Client: A phenylalanine on a strand of my target, an ABM domain-containing protein from Apilactobacillus, touches both chains of my antibody Fv.

The target is: MENQISMTFGSNQILNKIRKQHPDVKLSLFKNGDDQYQIVDFSGNHNIFKNPITFNVLKNHNFTEKFEFVNYSYFNLSEDDQKIFDASIEKMDNDAELDNMISFVILKETVNRKRTVLMTTWHDYFDFNNWKKRNDFLNLAEMSLNYKRA

The starting Fv is: VH: QVQLQQSGPRLVRPSQTLSLTCAISGDSITTKDVQWSWIRQSPSRGLEWLGRTDYNSYQGDDYAVSVKSRITVNPDTSRNQFTLQLNSVTPEDTALYYCARLRLIGLNFFGYFDYWGQGTLVTVSS VL: QSALTQPASVSGSPGQSITISCTGTSSDVEGLEGVSWYQQHPDKAPKVLLYEVSKRPSGVSSRFSGSKSGNTASLTISGLQAEDQADYHCSSRYLPFIWVFGGGTKLTVL

Predicted structure:
């Protein structure tokens, strides 16, 4: 995983057209339950997307593209809540037992620098949901987005 | 012509559940490239987007952080309507509630709220 | 506070042009490419005036125009009329599939 990732959203048809137009860049396609699609460039910021959301990678814990489910948890934390978040991340980084989590990555949006994103990867939703129930700090997130590999 | 017709009680006691319904005519709740939403308005917060229809557990959060622990927005395809349920209300939930359709446009799903219900003023008071 | 900041009020005289600003607090610059504007008369639901900065839905007067510079979007109303007296709201995508509204601007036609 490079120092930046970028993504955009659209219909299945539009996003697959973008993928076909850029065969030299590995672009990964995901969908949520409402047939809303996301395409991601995990290999950097190649300036492929017209209106991307771009993230700086602040921390990478064993990221691999070999997963079927991903969660993005968005945080805009007060100073006190930031301490809770940082402690939880430190615990995850040192804990060999991540409840079937494949990897996690800490992202900072290049535009919205107050916002921190925790990206976690899983085999399925149920592994994520079981972990979520045991980790109260996730209640501090202002939003959570779930995607399956398309 | 799309119309959104709201119904539900206007007075709710603290700690109870606020429940509203939005009936859709001239469109289908299953229409692609739209989202069915609830928005509320108060003098202190202005317009506040609350959430959208939640079709399945794998969707992720469909709700604003301010209410996500207490809110559910359920579609009802057989009646062509959707509902708002907001649990454990307090006087701070007193607001004018709107349902609205969001038209999604192109890449990044930019959009705008093109049809709105008539509004329901809900007072949370003993 | 909202992620979008609008002036609380603006005023103008009939026939003049006025501009209402909508500024993303540094956290929402991307969303302003998709900014939309709504007019709300007393006791009425909002009605969309503009979307994607400057596009007008069918039936909206060309007196309403929009622009964007940096993290500030602007609604301009030319040829101000008494019927334009209303509240005006901007809205933008805050996060994927999450929308936020500005605090609203009360326009008074003098």
């Amino acid at each position: 995983m490079e120092n930046q990732i970028s993504m955009t959203f659209g219909s299945n048809q539009i996003l697959n057209k973008i993928r076909k137009q850029h065969p030299d860049v590995k672009l990964s396609l995901f969908k949520n339950g409402d047939d809303q699609y996301q395409i991601v460039d995990f290999s950097g910021n190649h300036n492929i997307f017209k209106n991307p959301i771009t993230f700086n990678v602040l921390k990478n814990h064993n990221f691999t593209e070999k997963f079927e489910f991903v969660n993005y948890s968005y945080f805009n934390l007060s100073e006190d809540d930031q301490k809770i978040f940082d402690a939880s991340i430190e615990k995850m980084d040192n804990d060999a037992e991540l409840d079937n989590m494949i990897s996690f990555v800490i992202l900072k949006e290049t535009v919205n620098r107050k916002r921190t994103v925790l990206m976690t990867t899983w085999h399925d939703y149920f592994d994520f949901n079981n972990w979520k129930k045991r980790n109260d700090f996730l209640n501090l997130a202002e939003m959570s987005l779930n995607y399956k590999r398309a | 012509q799309v119309q959104l017709q709201q119904s539900g009680p206007r007075l709710v006691r603290p700690s109870q559940t606020l429940s509203l319904t939005c009936a859709i005519s001239g469109d289908s709740i299953t229409t692609k490239d739209v989202q069915w939403s609830w928005i509320r308005q108060s003098p202190s917060r202005g317009l506040e987007w609350l959430g959208r229809t939640d079709y399945n557990s794998y969707q992720g959060d469909d709700y604003a952080v301010s209410v996500k622990s207490r809110i559910t927005v359920n579609p009802d395809t057989s009646r062509n309507q959707f509902t708002l349920q907001l649990n454990s209300v307090t006087p701070e939930d007193t607001a004018l509630y709107y349902c609205a359709r969001l038209r999604l446009i192109g890449l990044n799903f930019f959009g705008y709220f093109d049809y709105w219900g008539q509004g329901t003023l809900v007072t949370v008071s003993s | 506070q909202s992620a979008l900041t609008q002036p609380a009020s603006v005023s103008g005289s009939p026939g003049q042009s006025i501009t209402i600003s909508c500024t993303g607090t540094s956290s929402d610059v991307e969303g302003l490419e998709g900014v939309s504007w709504y007019q709300q008369h007393p006791d009425k639901a909002p009605k969309v005036l503009l979307y994607e900065v400057s596009k007008r839905p069918s039936g909206v007067s060309s007196r309403f125009s929009g622009s964007k510079s940096g993290n500030t979007a602007s609604l301009t109303i030319s040829g101000l009329q008494a019927e334009d007296q209303a509240d005006y709201h901007c809205s933008s995508r805050y996060l994927p599939f999450i929308w936020v509204f500005g605090g609203g601007t009360k326009l008074t036609v003098l």

Consultant: That is target Phe9, which meets CDR-H3 and CDR-L3. All structures and binding effects here are computed predictions, not experimental measurements. Numbering runs sequentially along each chain rather than by an antibody scheme, and residues without a heavy-chain or light-chain label are the target's.

Client: What does light-chain I98T do in the first round?

Consultant: It is predicted to bind worse. The CDR-L3 isoleucine rests against target Met143, and a smaller, polar threonine probably suits that greasy side chain less, though the variant cannot be placed reliably.

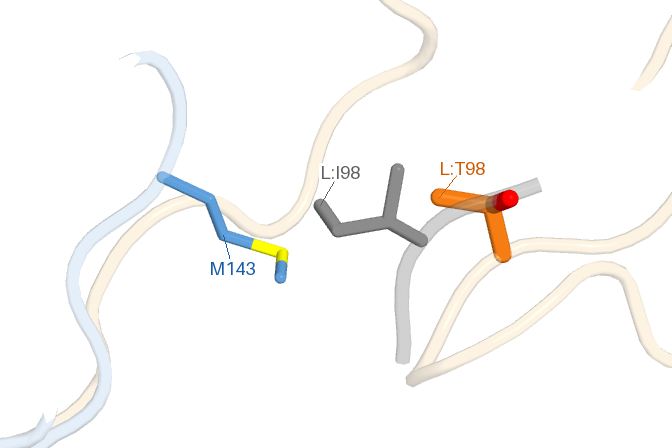
Light-chain I98T beside target Met143, with the old side chain gray, the new one orange and target residues blue. The close-ups each come from a single predicted structure, whose polar contacts are dashed; the text counts only contacts that most of the models share.

Client: And heavy-chain Y58V, in CDR-H2?

Consultant: Predicted affinity falls. Tyrosine lies against target Tyr125 and Lys148. Valine may be too short to reach them, but there is no dependable structure to confirm this.

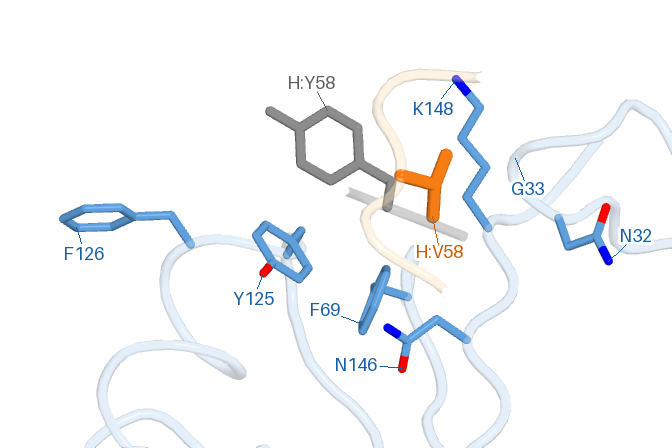
Heavy-chain Y58V near target Tyr125 and Lys148.

Client: What about heavy-chain Y58W?

Consultant: Predicted affinity rises sharply, making this the running best. Tryptophan keeps Tyr125 and Lys148, adds Asn32, Gly33, Asn146 and Tyr147, and hydrogen-bonds through its backbone to Asn146. The broader ring seems to fill this patch, outweighing lost contacts with Asp34 and Ile14 elsewhere.

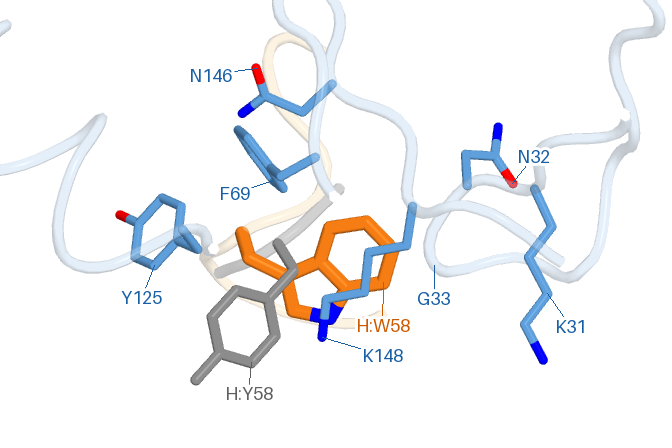
Heavy-chain Y58W among target Asn32, Tyr125, Asn146 and Lys148.

Client: How does heavy-chain N108Q fare, in CDR-H3?

Consultant: It underperforms badly in silico. The asparagine residue hydrogen-bonds to Thr8 and the backbones of Phe9 and Asn51, whereas glutamine merely leans on Asn51. One extra methylene probably disturbs that close fit.

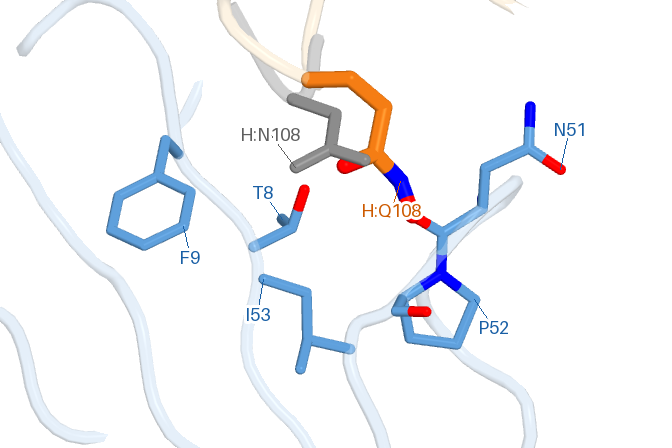
Heavy-chain N108Q near target Thr8, Phe9 and Asn51.

Client: And next door, heavy-chain L107E?

Consultant: It is predicted to bind better and joins the running best. Glutamate retains leucine's contacts with Thr8, Ile18 and Lys50, reaches Phe49, and hydrogen-bonds to the backbones of Lys50 and Asn51. Those bonds plausibly repay the ones heavy-chain Asn108's side chain gives up.

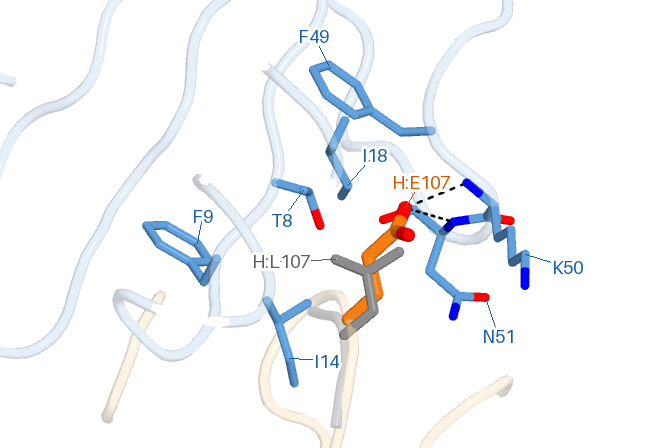
Heavy-chain L107E among target Ile18, Phe49, Lys50 and Asn51.

Client: What if heavy-chain D61Y and F109H come together?

Consultant: Predicted affinity is lower. In CDR-H2, tyrosine forfeits aspartate's hydrogen bonds to the Ser144 backbone and its contact with Met143. In CDR-H3, histidine stays on Phe9, Gly10 and Gln36, bonding to Gly10 but leaving Ser11. Either substitution could be responsible.

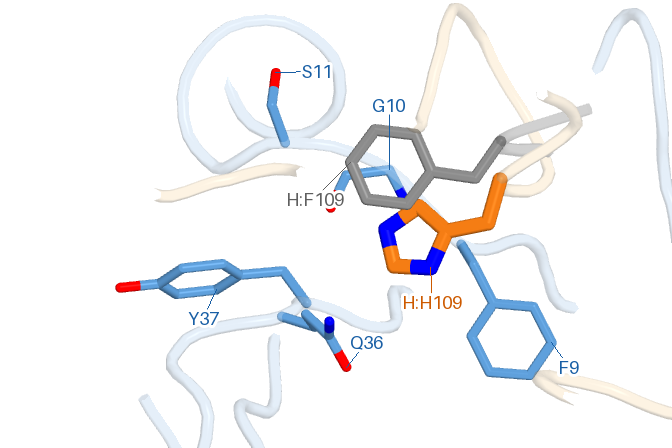
Heavy-chain F109H near target Phe9, Gly10 and Gln36.

Client: What about heavy-chain E107R?

Consultant: It is expected to reduce affinity greatly. No trustworthy pose emerges, so I can only infer that a long, positive side chain near Lys50 cannot replace glutamate's bonds to the target backbone.

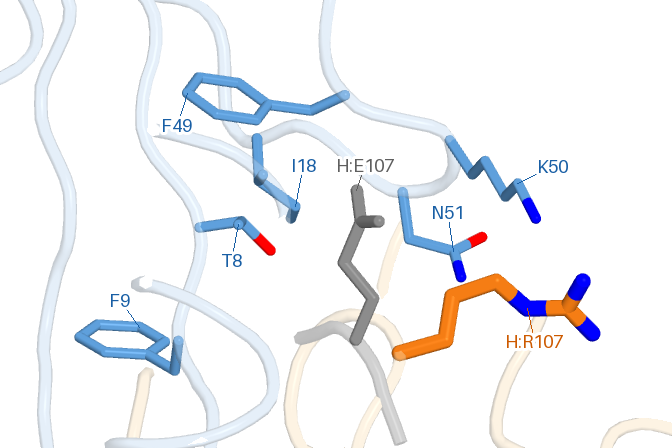
Heavy-chain E107R, laid onto the earlier design's pose, near target Lys50 and Asn51.

Client: And heavy-chain Y55L?

Consultant: Predicted affinity is essentially unchanged, so the running best stands. Leucine sits against target Asp34 as tyrosine does, suggesting this CDR-H2 contact needs no ring.

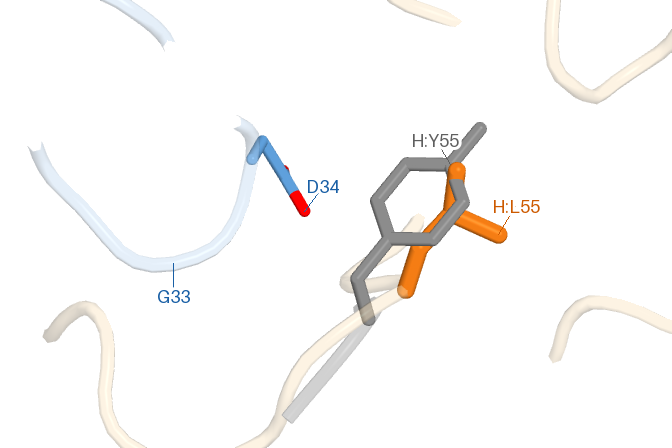
Heavy-chain Y55L beside target Gly33 and Asp34.

Client: How does the round with heavy-chain D54K and N56Q go?

Consultant: The pair outperforms the running best in silico, and both are carried forward. Glutamine settles against Gly33, which asparagine only grazes. Neither aspartate nor lysine at heavy-chain 54 touches the target steadily. The charge reversal might suit nearby acidic Asp34, but the credit cannot be divided.

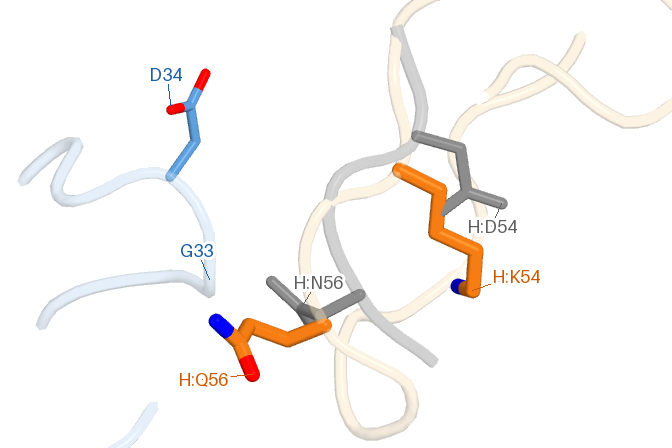
Heavy-chain N56Q and D54K with target Gly33 and Asp34.

Client: What does heavy-chain E107Y do?

Consultant: It is predicted to bind about equally well, and glutamate stays. Tyrosine gives up Phe49 and Asn51 but reaches Ile14 and still hydrogen-bonds to the Lys50 backbone. Negative charge therefore seems dispensable here.

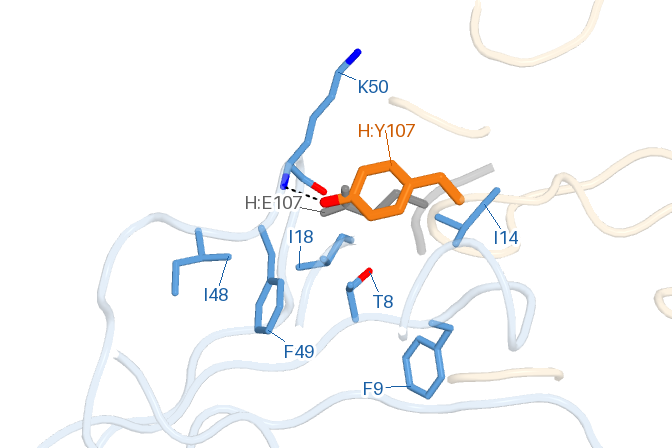
Heavy-chain E107Y among target Ile14, Ile18 and Lys50.

Client: And heavy-chain E107R combined with light-chain L95Y?

Consultant: Predicted affinity falls. Of glutamate's partners, arginine retains only Ile18. The CDR-L3 tyrosine preserves leucine's contacts and adds a hydrogen bond to Glu142. Arginine is the likelier cause, given its earlier showing alone.

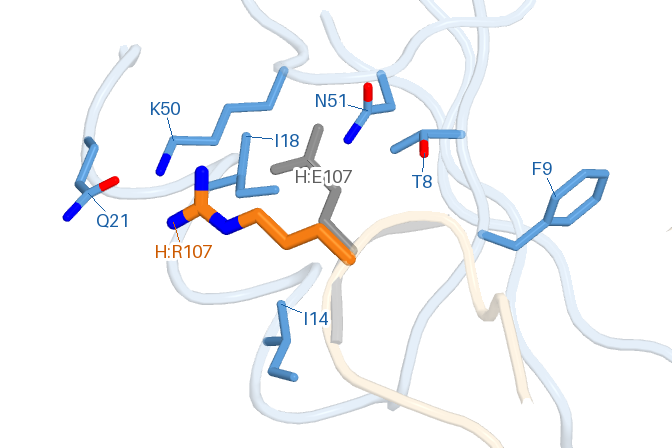
Heavy-chain E107R near target Ile18, Lys50 and Asn51.

Client: What about heavy-chain S57V with F109K?

Consultant: The pair is predicted to bind far worse. Valine, like serine, only brushes Tyr125. Lysine largely abandons phenylalanine's seat on Phe9, Gly10, Ser11 and Gln36. Trading that flat ring for a flexible charge is the probable cost, though it is not isolated.

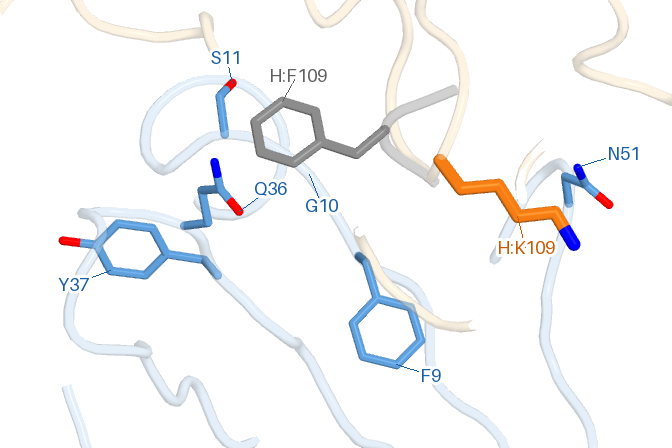
Heavy-chain F109K near target Phe9, Gly10, Ser11 and Gln36.

Client: How does heavy-chain Y55N compare?

Consultant: Predicted affinity holds level, so tyrosine remains. Asparagine adds hydrogen bonds to Asp34, while heavy-chain Val34 and Arg52 lose theirs to target Gln36. The changes may cancel.

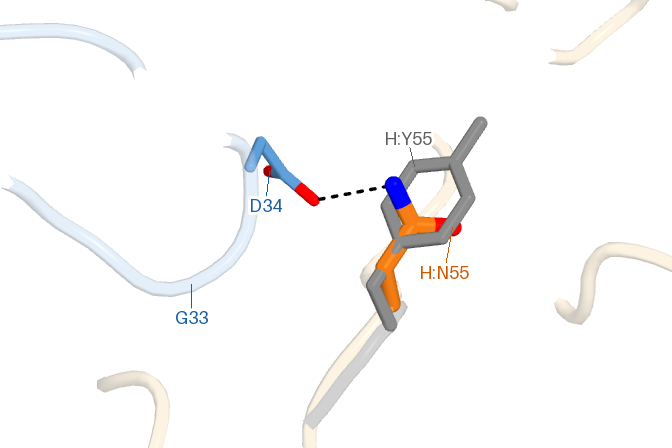
Heavy-chain Y55N beside target Gly33 and Asp34.

Client: And heavy-chain E107F?

Consultant: Predicted affinity is much lower. Phenylalanine lies against Thr8, Ile14, Leu15 and Ile18 but makes none of glutamate's hydrogen bonds. Since tyrosine is tolerated and differs only by a hydroxyl, a polar tip reaching the Lys50 backbone appears to matter.

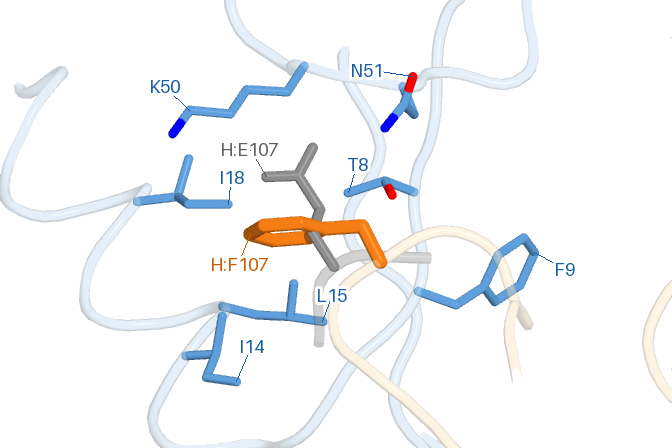
Heavy-chain E107F among target Ile14, Leu15, Ile18 and Lys50.

Client: What happens with heavy-chain N108V?

Consultant: It underperforms in silico. Valine keeps asparagine's contacts with Thr8, Phe9 and Asn51, so these do not explain the result. Its branching may shift the loop, as heavy-chain Glu107 loses a bond to target Asn51.

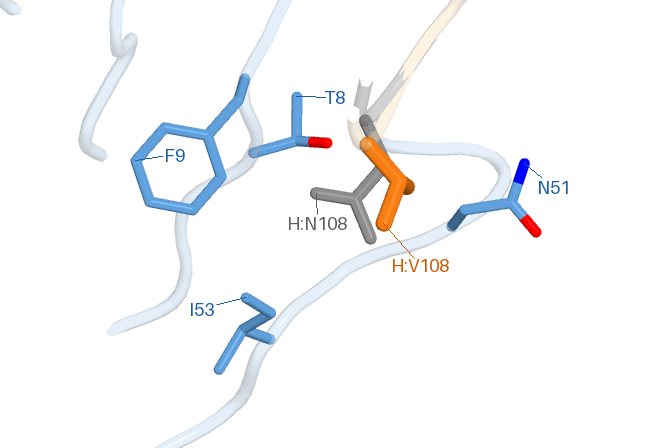
Heavy-chain N108V near target Thr8, Phe9 and Asn51.

Client: And heavy-chain F110I with light-chain S27R?

Consultant: Together they are expected to reduce affinity. Isoleucine touches Asn51 as phenylalanine does. In CDR-L1, serine contacts Lys114 and bonds through its backbone to Arg115, while arginine just skims Val111 and Asn112. Repulsion from that basic loop is plausible, but either substitution may contribute.

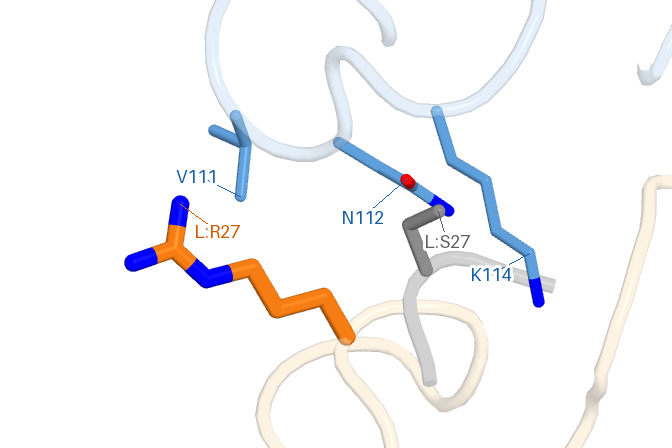
Light-chain S27R near target Val111, Asn112 and Lys114.

Client: What does light-chain L95E do?

Consultant: Predicted affinity falls steeply. Glutamate forms salt bridges with Arg113 and Arg115, but loses leucine's packing against Tyr74 and approaches target Glu109. Lost hydrophobic contact and like-charge repulsion probably outweigh the new ion pairs.

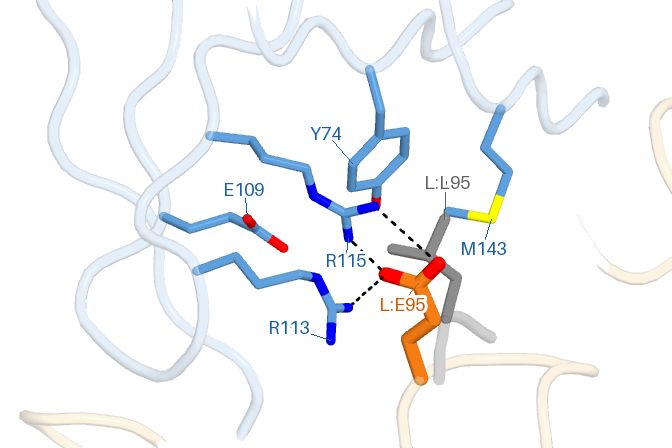
Light-chain L95E among target Tyr74, Glu109, Arg113 and Arg115.

Client: Which design ranks highest overall?

Consultant: The one carrying heavy-chain D54K, N56Q, Y58W and L107E. It is predicted to bind far better than the start, with a confidently modelled interface.

Its sequence is: VH: QVQLQQSGPRLVRPSQTLSLTCAISGDSITTKDVQWSWIRQSPSRGLEWLGRTKYQSWQGDDYAVSVKSRITVNPDTSRNQFTLQLNSVTPEDTALYYCARLRLIGENFFGYFDYWGQGTLVTVSS VL: QSALTQPASVSGSPGQSITISCTGTSSDVEGLEGVSWYQQHPDKAPKVLLYEVSKRPSGVSSRFSGSKSGNTASLTISGLQAEDQADYHCSSRYLPFIWVFGGGTKLTVL

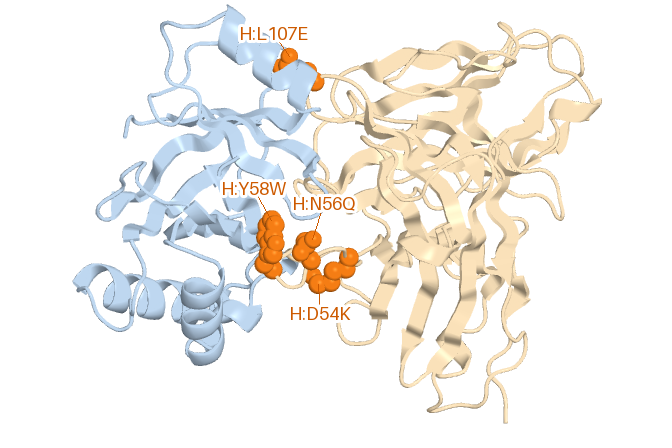
The whole final complex, target pale blue and binder pale orange, with side chains that differ from the start as orange spheres.

Client: So what does this target want from a binder?

Consultant: The predictions favor tryptophan at heavy-chain 58, spanning target Asn32, Tyr125 and Lys148, and glutamate or tyrosine at heavy-chain 107, bonding to the Lys50 backbone. Around target Phe9, they favor compact asparagine at heavy-chain 108 and probably phenylalanine at heavy-chain 109. Hydrophobic side chains at light-chain 95 and 98 suit target Met143. Heavy-chain Lys54 and Gln56 are favored as a pair, while heavy-chain 55 is permissive.

They disfavor valine at heavy-chain 58, arginine or phenylalanine at heavy-chain 107, longer or beta-branched replacements at heavy-chain 108, and polar substitutes at those two light-chain positions, even where salt bridges result.